The target is a RelE/StbE family toxin from Alphaproteobacteria, the toxic partner of a toxin–antitoxin addiction module.

Target sequence: MRIRATSSAERDLVGIRRYISVDNPRAAQRVVGRIRSSAMRLVDQPEIGRPGERDGTREWVVSGLPYIIVYRVDWTRAEIVLLNVFHGAQDR

The binder is an antibody Fv, numbered sequentially along each chain.

Starting design: VH: QVKLVESGGGVVQPGRSLRLSCEASGFTVSDYDMHWVRQAPGKGLEWVAVIDYHGGYQYYADSVKGRFTISRDNSKNTVFMQMDSLRAEDTAVYYCHRDPQSRRDYSEYWGQGTLVTVSS VL: DIQMTQSPSTLSASVGDRVTITCRASQFILNYVAWYQQKPGKAPKLLIYKAKSLQSGVPSRFSGSGSETHFTLTISSLQPDDVATYYCQEDASSLWTFGQGTKVEIK

The site spans a loop from target Q45 to E53, a strand from R58 to V61, and neighbors including P66, I68 and W75. It mixes charges (E47, R50, E53, R58, E59) with nonpolar surface. All structures and binding effects here are computed, not measured, and may be mistaken.

## Heavy-chain D52F + light-chain L30W

Upon this double replacement, the complex is predicted to form less readily. Heavy-chain F52 still lies against target E47 and removes a like-charge pairing, but heavy-chain Y59 loses its hydrogen bonds to the target backbone. Light-chain W30 trades the leucine's contacts with target V61 and P66 for H87 and R92. Either large ring could be responsible.

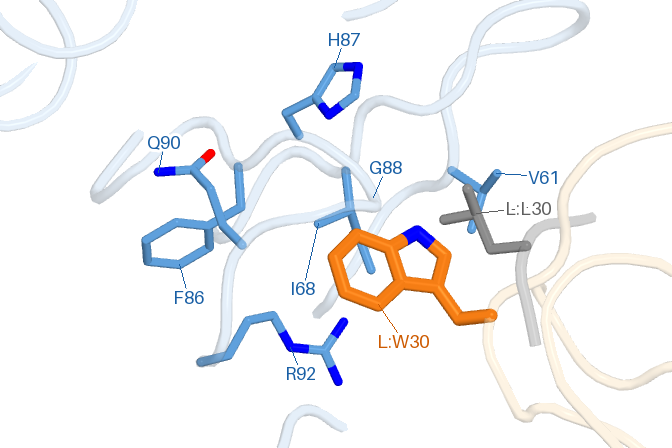
Light-chain L30W near target V61, I68, H87 and R92, with the old side chain gray, the new one orange and target residues blue. Throughout, dashed lines are the polar contacts of just the one model drawn; the discussion ignores those that don't recur across predictions.

## Heavy-chain H54W

With H54W, modelled binding drops sharply. The histidine in CDR-H2 rests against target W75 and hydrogen-bonds to it. The mutant has no reliable placement on the target, so its contacts are unknown; the larger indole may fit poorly here.

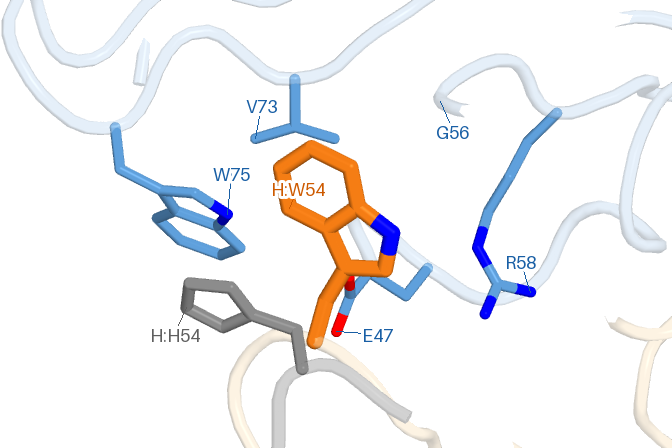
Heavy-chain H54W with target E47, R58 and W75.

## Heavy-chain D33W + Q101Y

The predicted change for D33W + Q101Y is a large decrease in binding. Heavy-chain D33, in CDR-H1, forms a salt bridge with target R58, while Q101, in CDR-H3, hydrogen-bonds to target R50 and the P51 backbone. No dependable complex emerges for the mutant. Tryptophan cannot supply the charge pairing, although the tyrosine may also contribute.

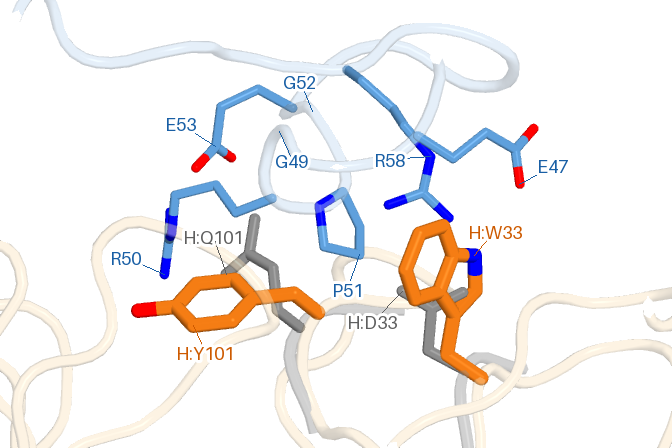
Heavy-chain D33W + Q101Y, laid onto the earlier design's pose, near target R50, P51 and R58.

## Heavy-chain H54D + light-chain L30N + W96L

Upon these replacements, the complex is expected to form more readily, and the mutant becomes the best design so far. Heavy-chain D54 keeps the hydrogen bond to target W75 and adds one from its backbone to E47, despite their like charges. Light-chain N30 retains only I68 among the leucine's target partners, while neighboring light-chain F28 gains target V61. Light-chain position 96 makes no lasting contact before or after. The gain cannot be assigned to any single replacement.

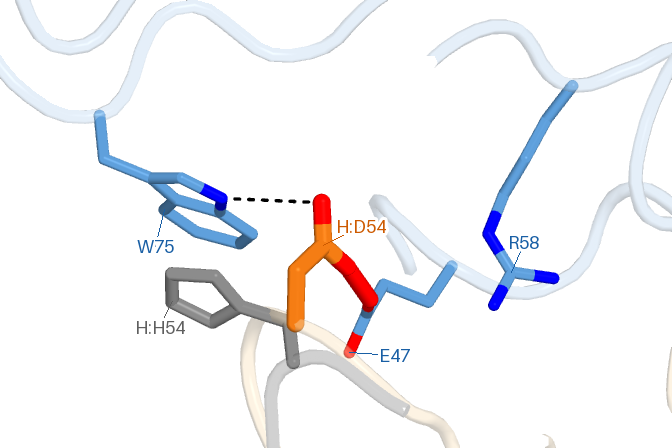
Heavy-chain H54D with target E47, R58 and W75.

## Heavy-chain P100R + Q101K

With P100R + Q101K, computed binding rises, and both are carried forward. Heavy-chain R100 hydrogen-bonds to the backbone of target P51, where the proline had no stable contact, while K101 loosens the glutamine's contact with P51. Heavy-chain D99 gains a salt bridge with target R50, and heavy-chain R103 pairs backbone to backbone with target G52. A resettling of CDR-H3 plausibly outweighs placing the new arginine near the positive R50.

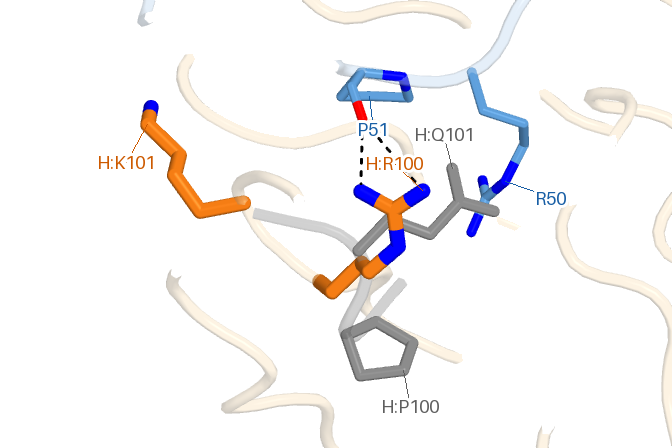
Heavy-chain P100R + Q101K near target R50 and P51, with the old binder laid onto the new pose.

## Heavy-chain D52Q

For D52Q, the predicted change in binding is essentially nil, and the aspartate stays. Glutamine removes the like-charge pairing with target E47 and hydrogen-bonds to its backbone. That this brings no gain suggests the repulsion costs little, or that the charge has compensating value.

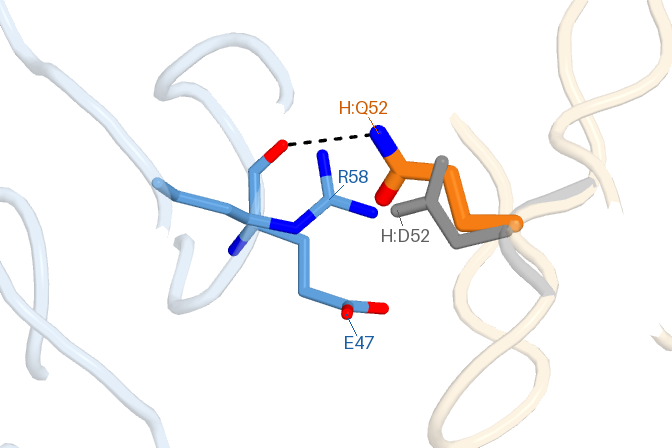
Heavy-chain D52Q with target E47 and R58.

## Light-chain A92V

Upon A92V, the complex is predicted to form far less readily. The alanine in CDR-L3 grazes target I48, R50 and E59 through V61; valine presses against V61. Light contact on several sides probably marks a tight space, in which a branched side chain disturbs the loop's fit.

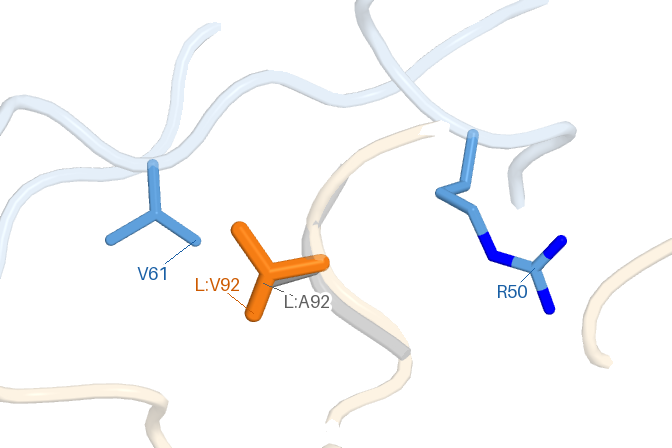
Light-chain A92V with target R50 and V61.

## Heavy-chain S102N

With S102N, modelled binding holds steady, and the serine is retained. It only brushes target P51, G52 and E53, whereas asparagine hydrogen-bonds to target D55. Such a bond at the edge of a site may merely replace one made with water.

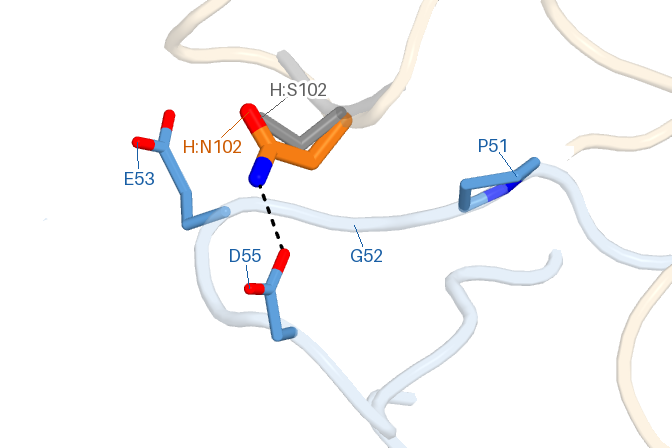
Heavy-chain S102N with target P51, G52, E53 and D55.

## Heavy-chain D33N + D52L

The computed change for D33N + D52L is a steep decrease in binding, with no trustworthy arrangement of the complex. The replacements remove the charge paired with target R58 and the one beside target E47. Since D52Q is tolerated, suspicion falls on the lost salt bridge, though leucine at heavy-chain position 52 is untested alone.

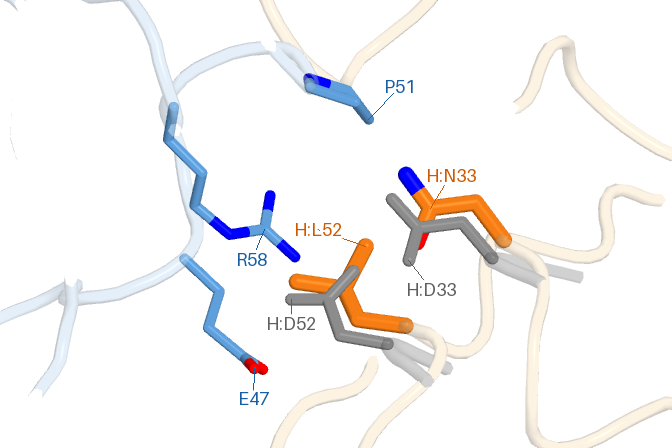
Heavy-chain D33N + D52L with target E47, P51 and R58.

## Heavy-chain Y57N + K101R + S102T

Upon this triple replacement, the complex is expected to form much less readily. Heavy-chain Y57 covers target P46 and W75; asparagine gives up P46 and hydrogen-bonds to E47. Heavy-chain R101 and T102, whose predecessors hardly meet the target, now reach its D55, the arginine through a salt bridge. The new polar contacts may fail to repay the lost ring, but the effects are not separable.

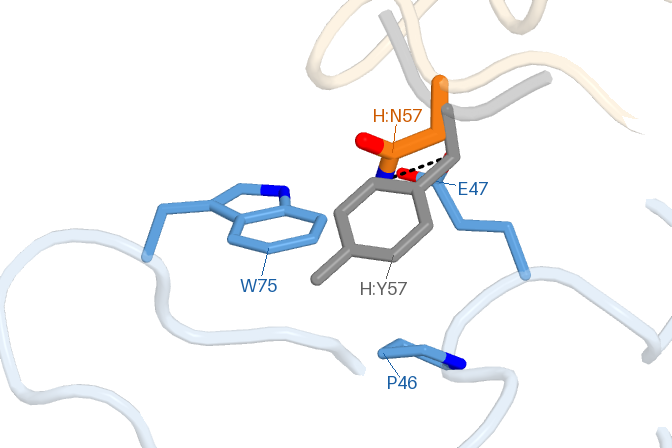
Heavy-chain Y57N with target P46, E47 and W75.

## Heavy-chain G55A

With G55A, binding is about unchanged in the model, and glycine stays. The added methyl turns a glancing approach to target W75 into direct contact. There appears to be room for it, but little reward.

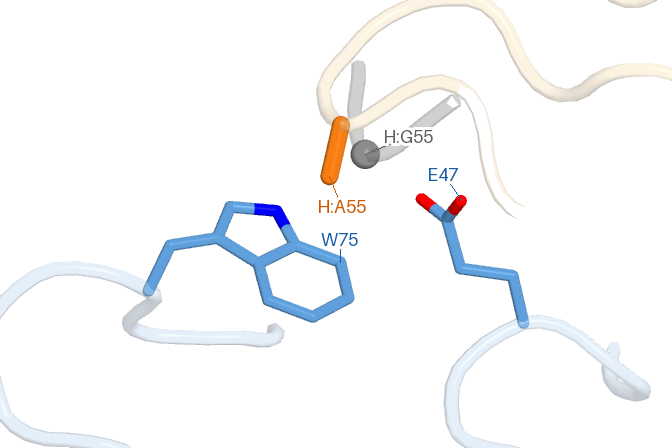
Heavy-chain G55A with target E47 and W75.

## Heavy-chain D54Y + R103N + light-chain S93A

The predicted change for this mutant is a large loss of binding. In the best design so far, heavy-chain D54 forms a salt bridge with target R58, and heavy-chain R103 with target E59. Tyrosine instead leans on target W75, while asparagine keeps the backbone bond to G52 but offers only neutral hydrogen bonds to E53 and E59. Light-chain position 93 remains in faint contact. Lost charge pairing is a reasonable, unisolated explanation.

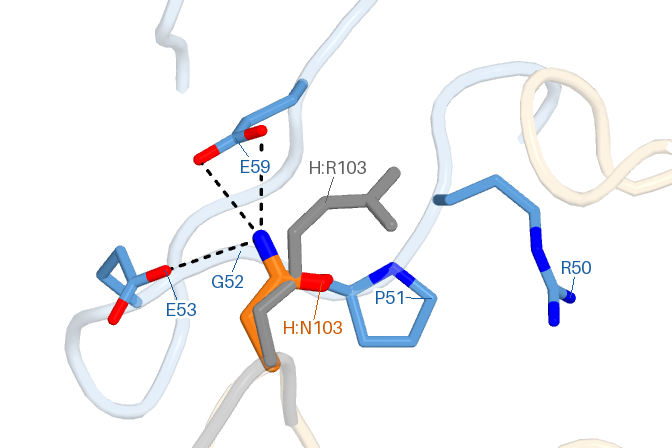
Heavy-chain R103N with target G52, E53 and E59.

## Light-chain S93A

Upon S93A alone, the complex is predicted to form less readily. Serine and alanine both skim target I48, R50 and W60, so the contacts do not explain the result. The loss is smaller than in the preceding mutant, implicating the heavy-chain replacements there as well.

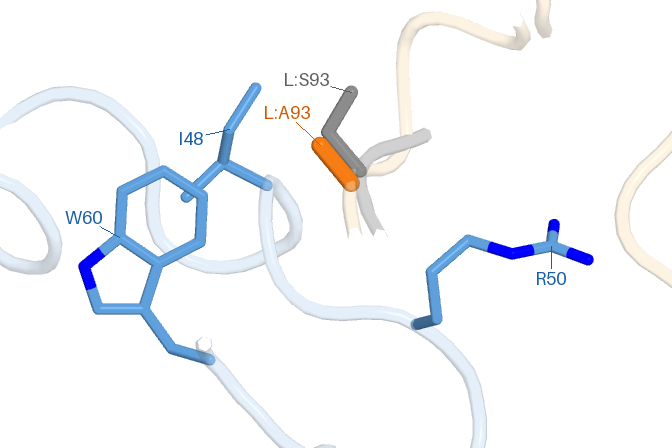
Light-chain S93A with target I48, R50 and W60.

## Heavy-chain D33N + light-chain N30G

With this pair, modelled binding falls steeply. Heavy-chain N33 loses the salt bridge to target R58, although heavy-chain D52 picks one up. Light-chain G30 abandons the asparagine's contacts with target I68 and G88, and light-chain F28 leaves target V61. Both chains give up contacts, and either loss could matter.

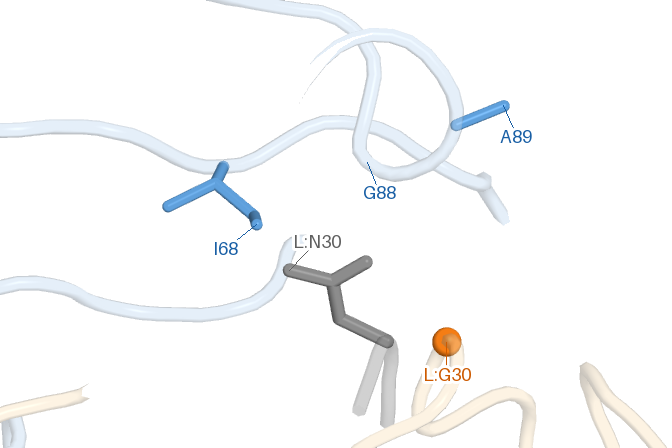
Light-chain N30G with target I68, G88 and A89.

## Heavy-chain Y57L + Y59W + S102G

The expected change for these replacements is a large decrease in binding. Heavy-chain L57 still meets target P46 and W75, and G102 remains marginal. Heavy-chain W59 keeps target Q45 and E47 but loses the tyrosine's contact with I48 and its hydrogen bonds to the E47 and I48 backbone. Poorer shape matching in CDR-H2 or a looser CDR-H3 could be responsible.

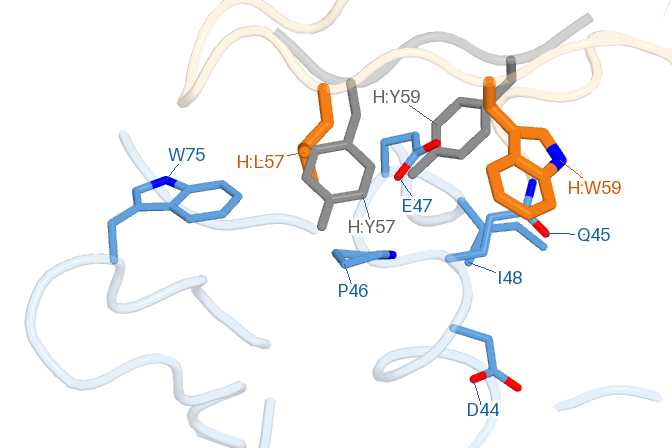
Heavy-chain Y57L + Y59W with target Q45, P46, E47, I48 and W75.

## Heavy-chain Y59L

Upon Y59L, the complex is predicted to form more readily, giving a new best design so far. Leucine touches only target Q45 and also forfeits the tyrosine's backbone hydrogen bonds, so their loss alone is unlikely to explain the preceding mutant. Heavy-chain Y57 now extends over target Q45 and E47 as well as P46 and W75. The smaller neighbor apparently lets this ring settle against the loop.

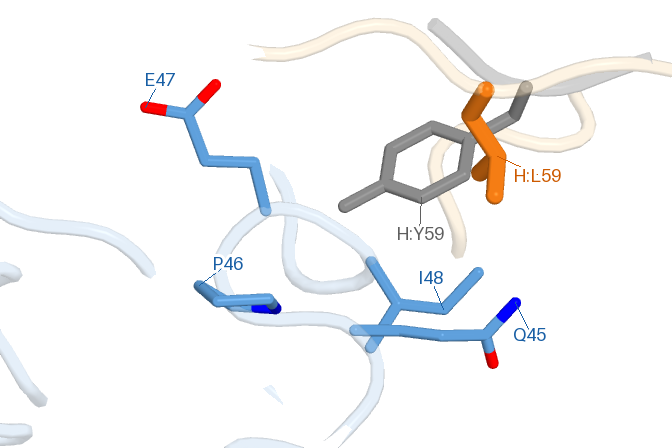
Heavy-chain Y59L with target Q45, P46, E47 and I48.

## Heavy-chain D33I + Y57F + light-chain Y32G

With these replacements, computed binding drops sharply. Heavy-chain I33 exchanges the salt bridge with target R58 for contact with P51, and heavy-chain F57 keeps the tyrosine's target partners except Q45. Light-chain G32 loses hydrogen bonds to target E59 and R92 and contacts with V61 and I68. The changes at positions 33 and 32 seem likelier causes than the missing hydroxyl at 57.

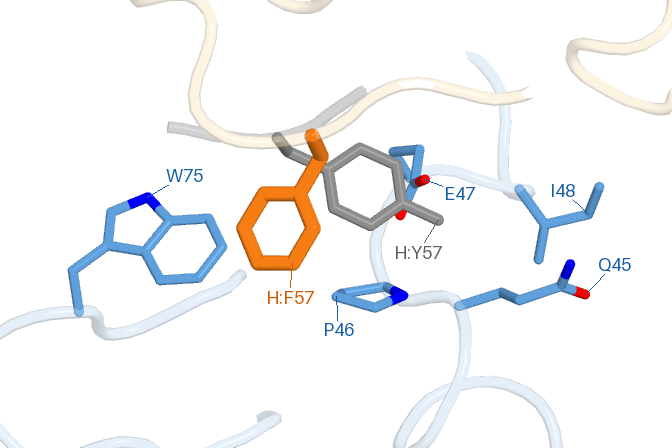
Heavy-chain Y57F with target Q45, P46, E47 and W75.

## The final design

The best design overall carries heavy-chain H54D + Y59L + P100R + Q101K and light-chain L30N + W96L. It is predicted to bind far better than the starting design, with a confidently modelled interface.

Final design: VH: QVKLVESGGGVVQPGRSLRLSCEASGFTVSDYDMHWVRQAPGKGLEWVAVIDYDGGYQLYADSVKGRFTISRDNSKNTVFMQMDSLRAEDTAVYYCHRDRKSRRDYSEYWGQGTLVTVSS VL: DIQMTQSPSTLSASVGDRVTITCRASQFINNYVAWYQQKPGKAPKLLIYKAKSLQSGVPSRFSGSGSETHFTLTISSLQPDDVATYYCQEDASSLLTFGQGTKVEIK

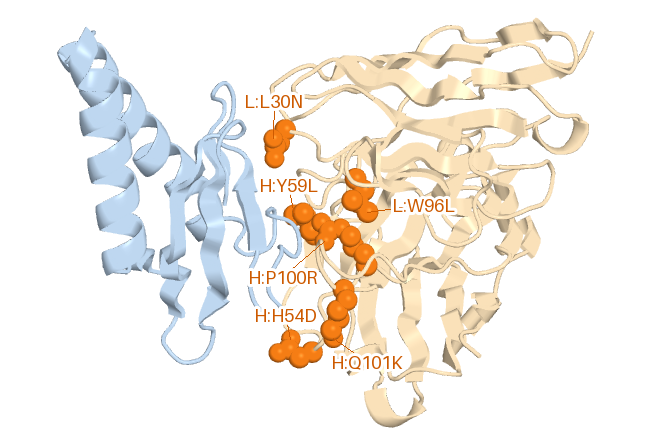
The whole final complex, with the target pale blue, the binder pale orange and side chains that differ from the start as orange spheres.

## What this target asks of a binder

The predictions favor complementary charges across the site. Target R58 pairs with heavy-chain D33, and every mutant lacking that aspartate fares much worse, although each carries other replacements too. Target R50 takes acidic partners, heavy-chain D99 and light-chain D91. Target E53 and E59 take basic ones: heavy-chain R104 and light-chain K50 for the former, heavy-chain R103 for the latter.

Aromatic side chains cover the nonpolar surface. Heavy-chain Y57 lies over target P46 and W75, preferably with leucine beside it at position 59, while light-chain F28 and Y32 together cover target V61, P66 and I68. CDR-L3 favors small residues: light-chain A92, S93, and S94, which hydrogen-bonds to the target backbone from E47 to G49.

The predictions argue against added bulk at light-chain position 92, tryptophan at heavy-chain position 54 and alanine at light-chain position 93. Less certainly, they discourage removing the salt bridges or reducing light-chain N30 or Y32 to glycine. Extra contacts from heavy-chain positions 52, 55 and 102 bring no predicted gain, so a new contact is not by itself a reason to keep a replacement.